Client: The target is a DUF2004 domain-containing protein.

Target sequence: MNKSGIIKFLNENELSDIQEIEYKEGLVLRFFYDFDDVELDGAKAYSNEESDYEEESAEWYSEFFLPYLNDTAIDNVTDIVDELNEEFGVETQFISYDIDSSNYSYNEFVAVFFEGDKKIDIDDVMDELGL

Starting minibinder: SAFKLLFKFFRRLRKRNKEFNELFPRKSTDQLVEAILKFYKKFDESGRTFTEDDFEEFIKDFLKELAQ

Co-folded model of the target and the binder:
């Protein structure tokens, strides 16, 4: 498995603060998806259009804004990982953490990369690492 | 939702299309969001289905008009 190539690919696709987490098998990486101004403005526009709540109210954040950002990050990471999997001949599973309303400029991820004859479950990885 | 899909199309367009990036005013995020909202309302009100190509053509035309 080309670990340095995978990390370089993630960096080239604007994922940040990529850190390897030691695990018994596969490659386990922690990284962040950073939202740009267009994505943040889009989340606000979506939330104002689809919500009857006042902008920046607790319900506006929890029911529209933060879930929209989380979905946006997941969609982008999925696209990046799909290209990576094809290029490097690996499979990937990942999870995202919830976004904090006090600091929503990024979304944190943990992913496991593995070759297709080794089935690794991200839920098992997270449990075993205490994450 | 169709609205989230339009932002996904927009991100893909930004990544793959250098002509779009040349037309794209880097400091005018409000204009880009406005374009996406106008496209969404146009197709939502018409009840027509749309493709990523439909979106790309609309956004490029909107930005070209704005740059004039």
């Amino acid at each position: 498995m080309n670990k340095s190539g995978i990390i370089k690919f993630l960096n080239e696709n604007e994922l940040s603060d990529i850190q390897e987490i030691e695990y018994k098998e596969g490659l386990v990486l922690r990284f962040f998806y950073d939202f740009d101004d267009v994505e943040l403005d889009g989340a606000k526009a979506y939330s104002n259009e689809e919500s009857d709540y006042e902008e920046e109210s607790a319900e506006w954040y929890s029911e529209f804004f933060l879930p929209y950002l989380n979905d946006t990050a997941i969609d982008n990471v999925t696209d990046i990982v799909d290209e990576l999997n094809e290029e490097f001949g690996v499979e990937t599973q990942f999870i995202s953490y919830d976004i904090d309303s006090s600091n929503y400029s990024y979304n944190e991820f943990v992913a496991v990369f593995f070759e297709g004859d080794k089935k690794i479950d991200i839920d098992d990885v997270m449990d075993e690492l205490g994450l | 939702s169709a609205f989230k899909l339009l932002f996904k199309f927009f991100r893909r367009l930004r990544k793959r299309n250098k002509e779009f990036n040349e037309l794209f005013p880097r400091k005018s995020t409000d204009q880009l969001v406005e374009a996406i909202l106008k496209f969404y309302k146009k197709f939502d009100e018409s009840g027509r289905t749309f493709t990523e190509d439909d979106f790309e053509e609309f956004i490029k035309d909107f930005l070209k008009e704005l740059a004039q």

Every structure and binding effect here is computed rather than measured.

The first mutant changes the binder's D to E at position 30, K to R at position 41 and D to E at position 53. D30 sits near target D41, K41 grazes target E49, and D53 has no stable contact. Tell me plainly whether this helps or harms binding.

Consultant: It is predicted to help, and becomes the running best. None of the new residues holds a steady contact. Less repulsion from target D41 may contribute, though the mutations can't be separated.

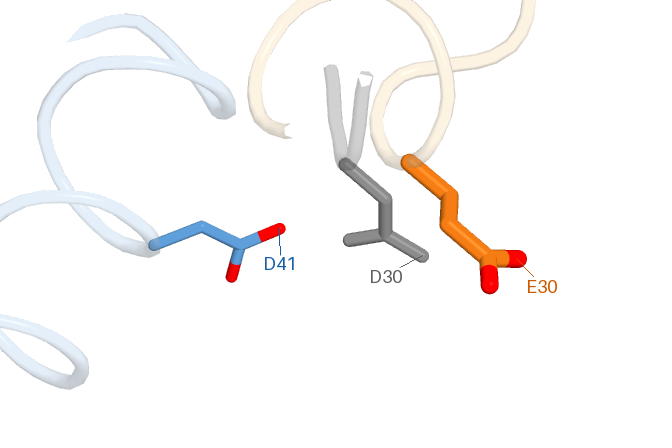
D to E at position 30 beside target D41, with the old side chain gray, the new orange and target residues blue. Only one of the repeated predictions is pictured each time, with dashes for its possible hydrogen bonds; the text counts only contacts that most of the models share.

Client: Suppose someone swaps in K to E at position 8 and T to H at position 29. K8 forms a salt bridge with target D79; T29 hydrogen-bonds to target D37 and touches V38. Is that an upgrade?

Consultant: No, a large predicted downgrade. No reliable pose emerges. E8 may repel the acidic surface, and histidine may crowd position 29.

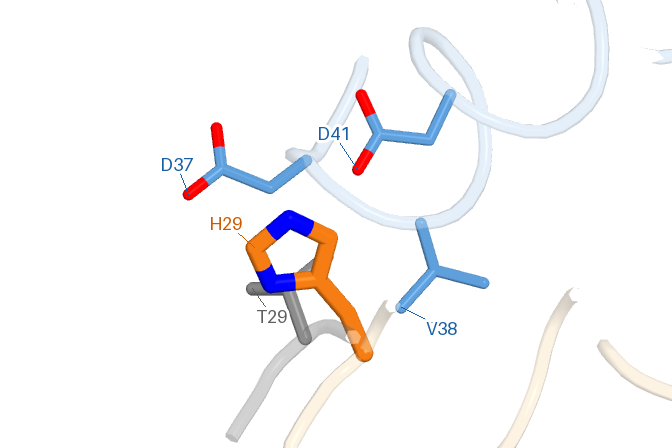
T to H at position 29, with target D37, V38 and D41.

Client: Would K to H at position 4 with R to E at position 14 improve our hit? K4 rests on target Y68 and D71; R14 pairs with target D36.

Consultant: No, it's modelled as a lateral change, so the running best stays. H4 touches target Y68, T72 and D75. Binder E14 makes no lasting contact, but binder R11 picks up target D36, perhaps compensating.

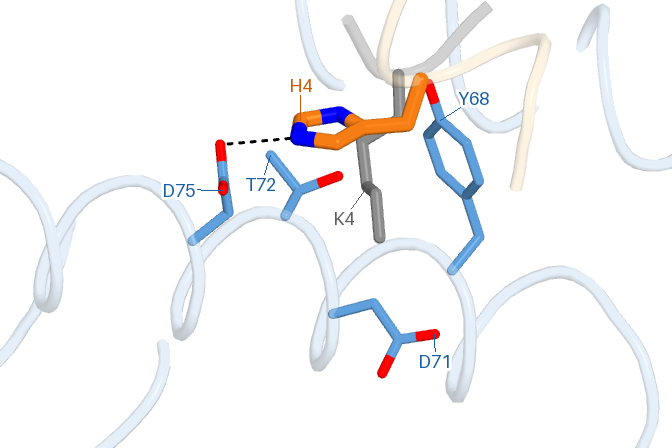
K to H at position 4, with target Y68, D71, T72 and D75.

Client: Take K to R at position 4, R to N at position 11 and T to S at position 29. K4 and T29 sit as before; R11 reaches target E14, Y33, D34 and E39. Describe how this mutant binds.

Consultant: Far more tightly, by prediction; it becomes the running best. R4 adds a salt bridge to target D71, while N11 and S29 hydrogen-bond to target E39 and D41 respectively. The smaller polar residues may seat the helices better, but the credit belongs to the combination.

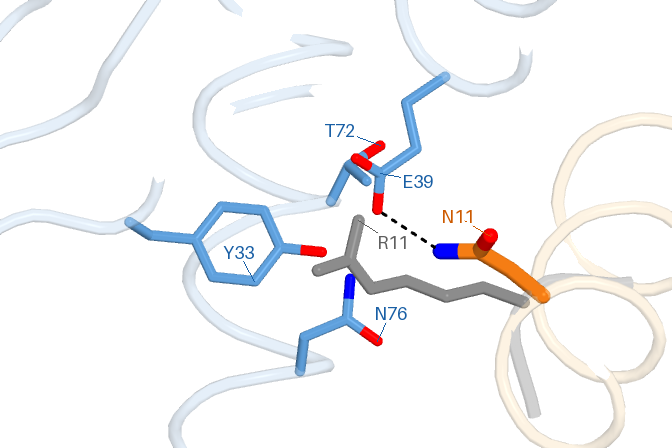
R to N at position 11 near target Y33 and E39, with the old binder overlaid on the new pose.

Client: Would R to I at position 14 with K to Y at position 15 outcompete the running best? Both old residues pair with target D36, and K15 also engages target Y33 and E39.

Consultant: No, it is expected to lose badly. The pose shifts, I14 loses contact and Y15 leans on target V38. Removing two positive charges from an acidic patch is the likely cost.

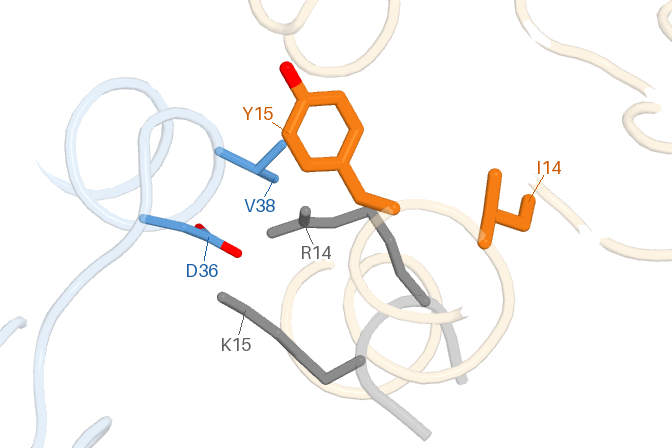
R to I at position 14 and K to Y at position 15 near target D36 and V38, old binder overlaid on the new pose.

Client: I only have budget for improvements. Does R to L at position 12, Y to H at position 40 and R to L at position 41 qualify? R12 pairs with target D79, R41 with target E49, and Y40 contacts target E49 and E50.

Consultant: It doesn't; predicted binding falls sharply. All three replacements merely skim the target, so the lost salt bridges and tyrosine contacts probably matter.

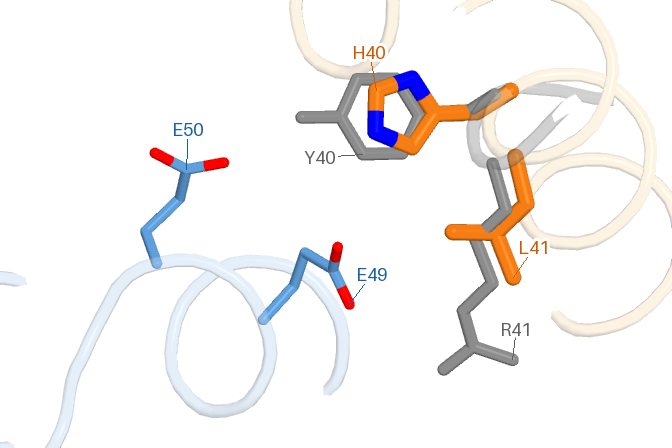
Y to H at position 40 and R to L at position 41, with target E49 and E50.

Client: Does R to N at position 12 with L to A at position 37 help or harm? R12 bridges to target D79; L37 lies against target A45 and E49.

Consultant: It harms predicted binding. N12 hydrogen-bonds to target D79 without pairing charges, and A37 loses contact. Either could account for it.

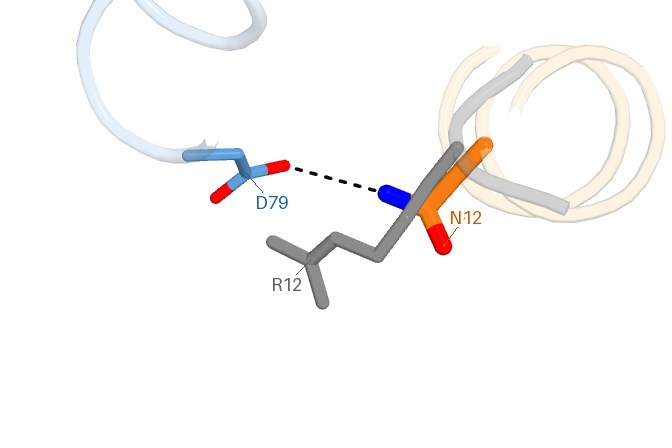
R to N at position 12, with target D79.

Client: Suppose we change R to Y at position 4, F to H at position 7 and S to V at position 29. On the target, R4 meets Y68 and D71; F7 covers V38, E39 and G42; S29 meets D37, V38 and D41. An upgrade?

Consultant: No, a steep computed downgrade, with no trustworthy pose. Giving up a charge, a hydrophobic ring and a hydroxyl together may be too much.

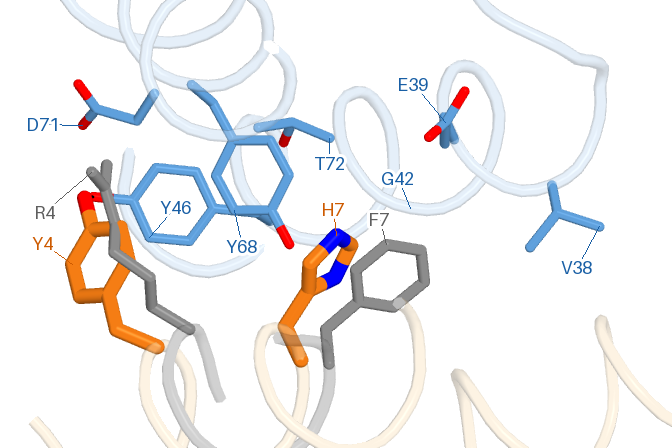
R to Y at position 4 and F to H at position 7, near target V38, G42, Y68 and D71.

Client: Would R to A at position 14 with R to T at position 41 improve our hit? These arginines pair with target D36 and E49 respectively.

Consultant: No, a major predicted setback. The binder can't be placed confidently, plausibly because two salt bridges go at once.

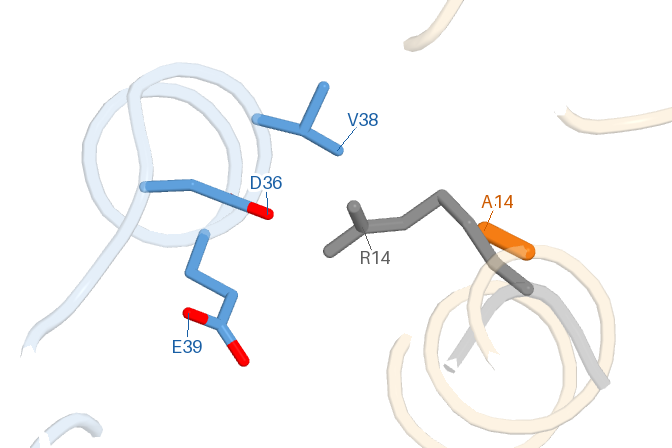
R to A at position 14, with target D36, V38 and E39.

Client: How does S to F at position 29 with L to I at position 37 compare? S29 hydrogen-bonds to target D41; L37 touches target A45 and E49.

Consultant: It is modelled to bind much more weakly. F29 touches only target V38, I37 hardly reaches target E49, and binder V33 loses its packing. The bulky ring may prop this helix away.

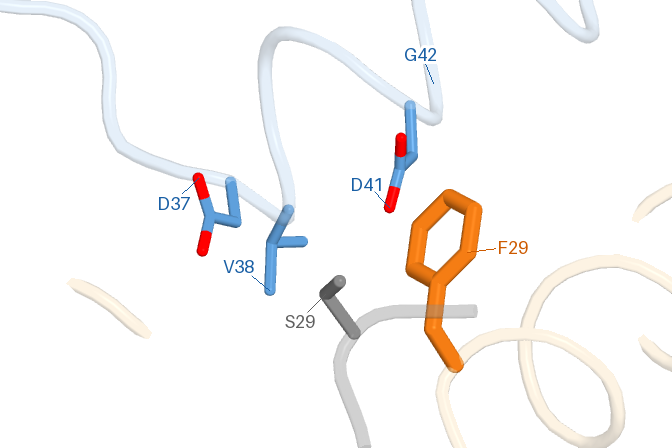
S to F at position 29, with target D37, V38, D41 and G42.

Client: Would F to I at position 7 with N to K at position 11 outcompete the running best? F7 covers target V38, E39 and G42; N11 hydrogen-bonds to target E39.

Consultant: No, it is predicted to lose. K11 gains salt bridges to target D36 and E39, but I7 misses target G42 and binder R12 releases target D79. The added charge apparently can't offset those losses.

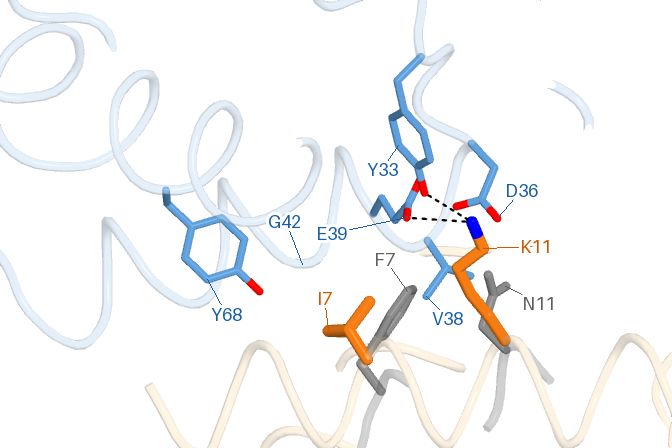
F to I at position 7 and N to K at position 11 near target D36, E39 and G42, old binder overlaid on the new pose.

Client: Does F to Y at position 10 with R to E at position 41 merit my budget? F10 brushes target V38; R41 pairs with target E49.

Consultant: It doesn't; computed binding drops steeply. Y10 remains marginal, binder E41 faces target E49, and binder N11 loses target E39. Repulsion between the neighbouring glutamates seems the likeliest cause.

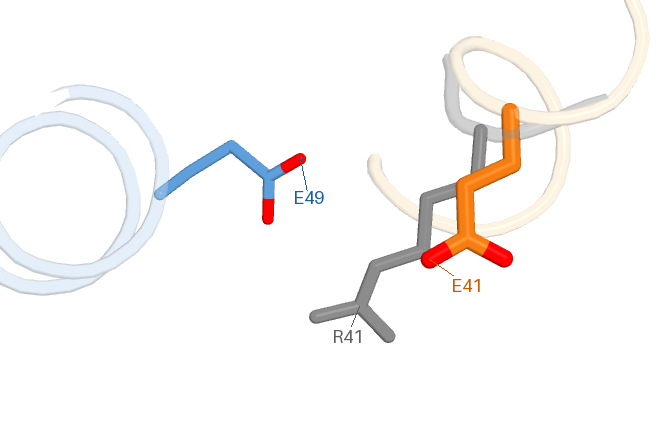
R to E at position 41, with target E49.

Client: Consider K to E at position 8, R to K at position 14 and Y to R at position 40. On the target, K8 touches D75, R14 meets D36 and V38, and Y40 meets E49 and E50. Help or harm?

Consultant: Severe predicted harm, leaving no dependable pose. Both mutants carrying E8 fare this way, suggesting an acid is unwelcome near target D75 and D79, though neither isolates it.

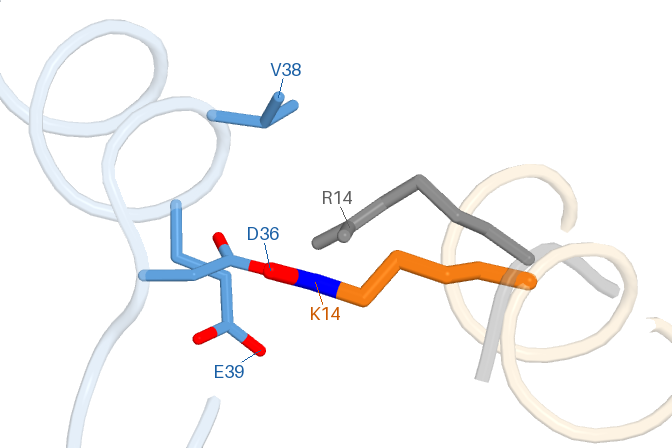
R to K at position 14, with target D36, V38 and E39.

Client: Suppose someone swaps in F to L at position 3 and E to R at position 30. F3 rests on target A45, Y46 and Y68; E30 grazes target D41. Is that an upgrade?

Consultant: Yes, a predicted upgrade, and the new running best. L3 meets target Y46, E49 and E50, and binder F7 gains target Y46. Leucine may let that ring settle better. R30 still only grazes target D41, though its charge could help.

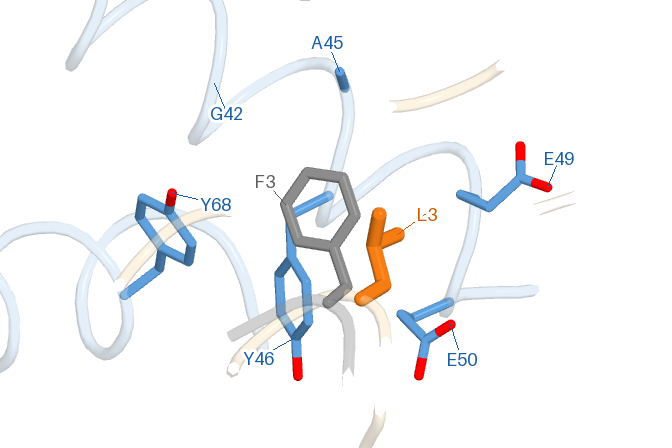
F to L at position 3, near target A45, Y46, E49, E50 and Y68.

Client: Would L to G at position 3, F to M at position 7 and N to Y at position 11 be an improvement? L3 sits as just described, F7 covers target G42, Y46 and Y68, and N11 holds target E39.

Consultant: No, a large modelled setback, without a convincing pose. Glycine removes packing and can destabilize a helix, methionine lacks the flat ring, and tyrosine may be too bulky.

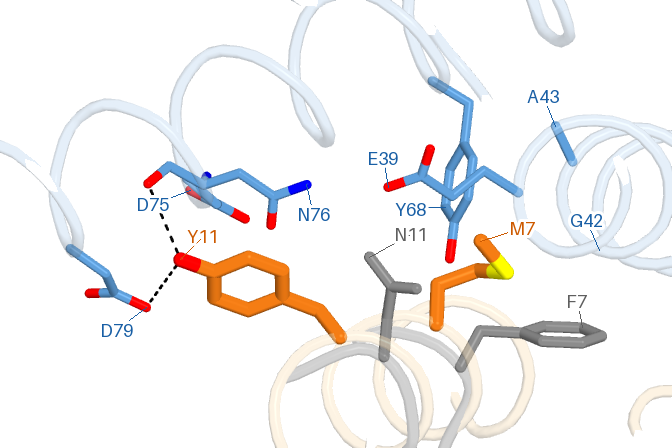
F to M at position 7 and N to Y at position 11, near target E39, G42 and Y68.

Client: Describe binding with N to K at position 11, Y to M at position 40 and K to E at position 60. N11 holds target E39, Y40 touches target E49, and K60 has no regular target partner.

Consultant: It is predicted to be far weaker. The pose is too uncertain for contacts to explain why.

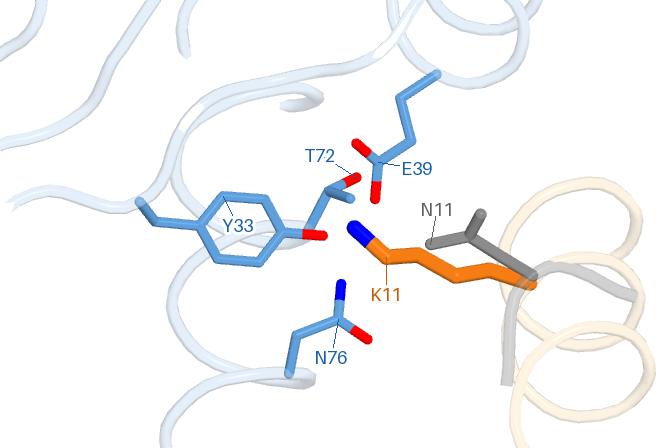
N to K at position 11 near target Y33 and E39, with the mutant overlaid on the earlier pose.

Client: Would N to K at position 11 with R to E at position 16 outcompete the running best? N11 holds target E39; R16 hydrogen-bonds to target N13 and pairs with target E83.

Consultant: No, it is expected to lose by a wide margin. K11 engages target Y33 and E39, but E16 holds nothing. The charge reversal probably hurts, although every mutant carrying K11 also loses.

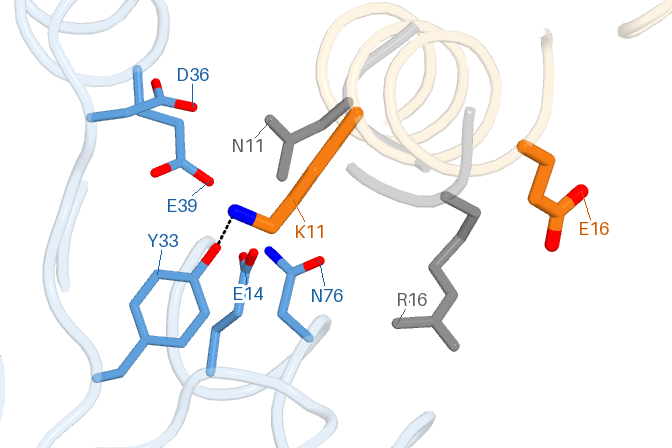
N to K at position 11 and R to E at position 16, with target E14, Y33 and E39, old binder overlaid on the new pose.

Client: Does F to I at position 7 with F to Y at position 10 qualify for my budget? F7 covers target G42, Y46 and Y68; F10 brushes target V38.

Consultant: It doesn't; predicted binding goes down. Y10 now rests on target V38, but I7 keeps only target G42, and binder N11 loses target E39. Losing the ring against the target's two tyrosines is a plausible cause.

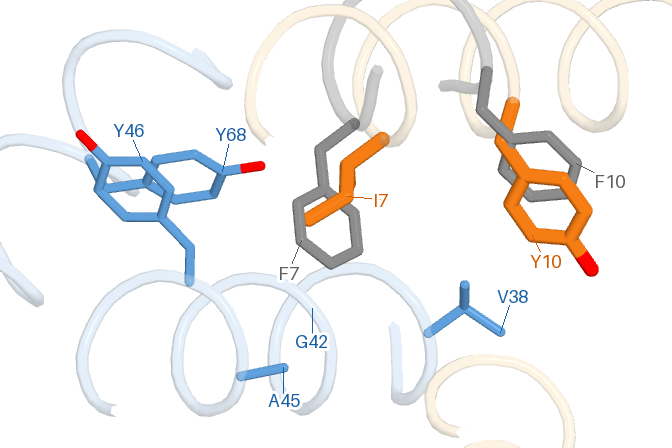
F to I at position 7 and F to Y at position 10, near target V38, G42, Y46 and Y68.

Client: Which design is best overall?

Consultant: The one carrying L3, R4, N11, S29, R30, R41 and E53, which is predicted to bind far better than the start, with a confidently modelled interface.

Final sequence: SALRLLFKFFNRLRKRNKEFNELFPRKSSRQLVEAILKFYRKFDESGRTFTEEDFEEFIKDFLKELAQ

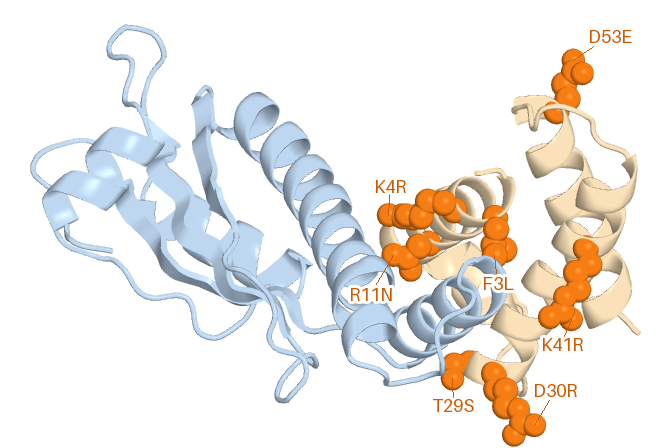
The final complex, target pale blue and binder pale orange, with side chains that differ from the start as orange spheres.

Client: What does this target want from a binder?

Consultant: The predictions favor hydrophobic packing surrounded by positive charge, though mutations come in groups, so individual roles are inferred. The binder's first helix sets L3 and aromatic F7 against target Y46, with F7 also covering target G42, where the absence of a side chain leaves room for a ring. Its third helix lays V33, L37 and Y40 along the target from D41 to E49.

Basic residues match the target's acids: binder R4 and K8 meet target D75, R12 meets D79, R14 and K15 meet D36, R16 meets E83, and R41 meets E49. Binder positions 11 and 29 do best with small hydrogen-bonding side chains, asparagine and serine.

The predictions argue against bulk at those two positions, replacing F7, L37 or Y40, and neutralizing or reversing the interface's positive charges. An acid at position 14 is tolerated only in a mutant where binder R11 takes over target D36.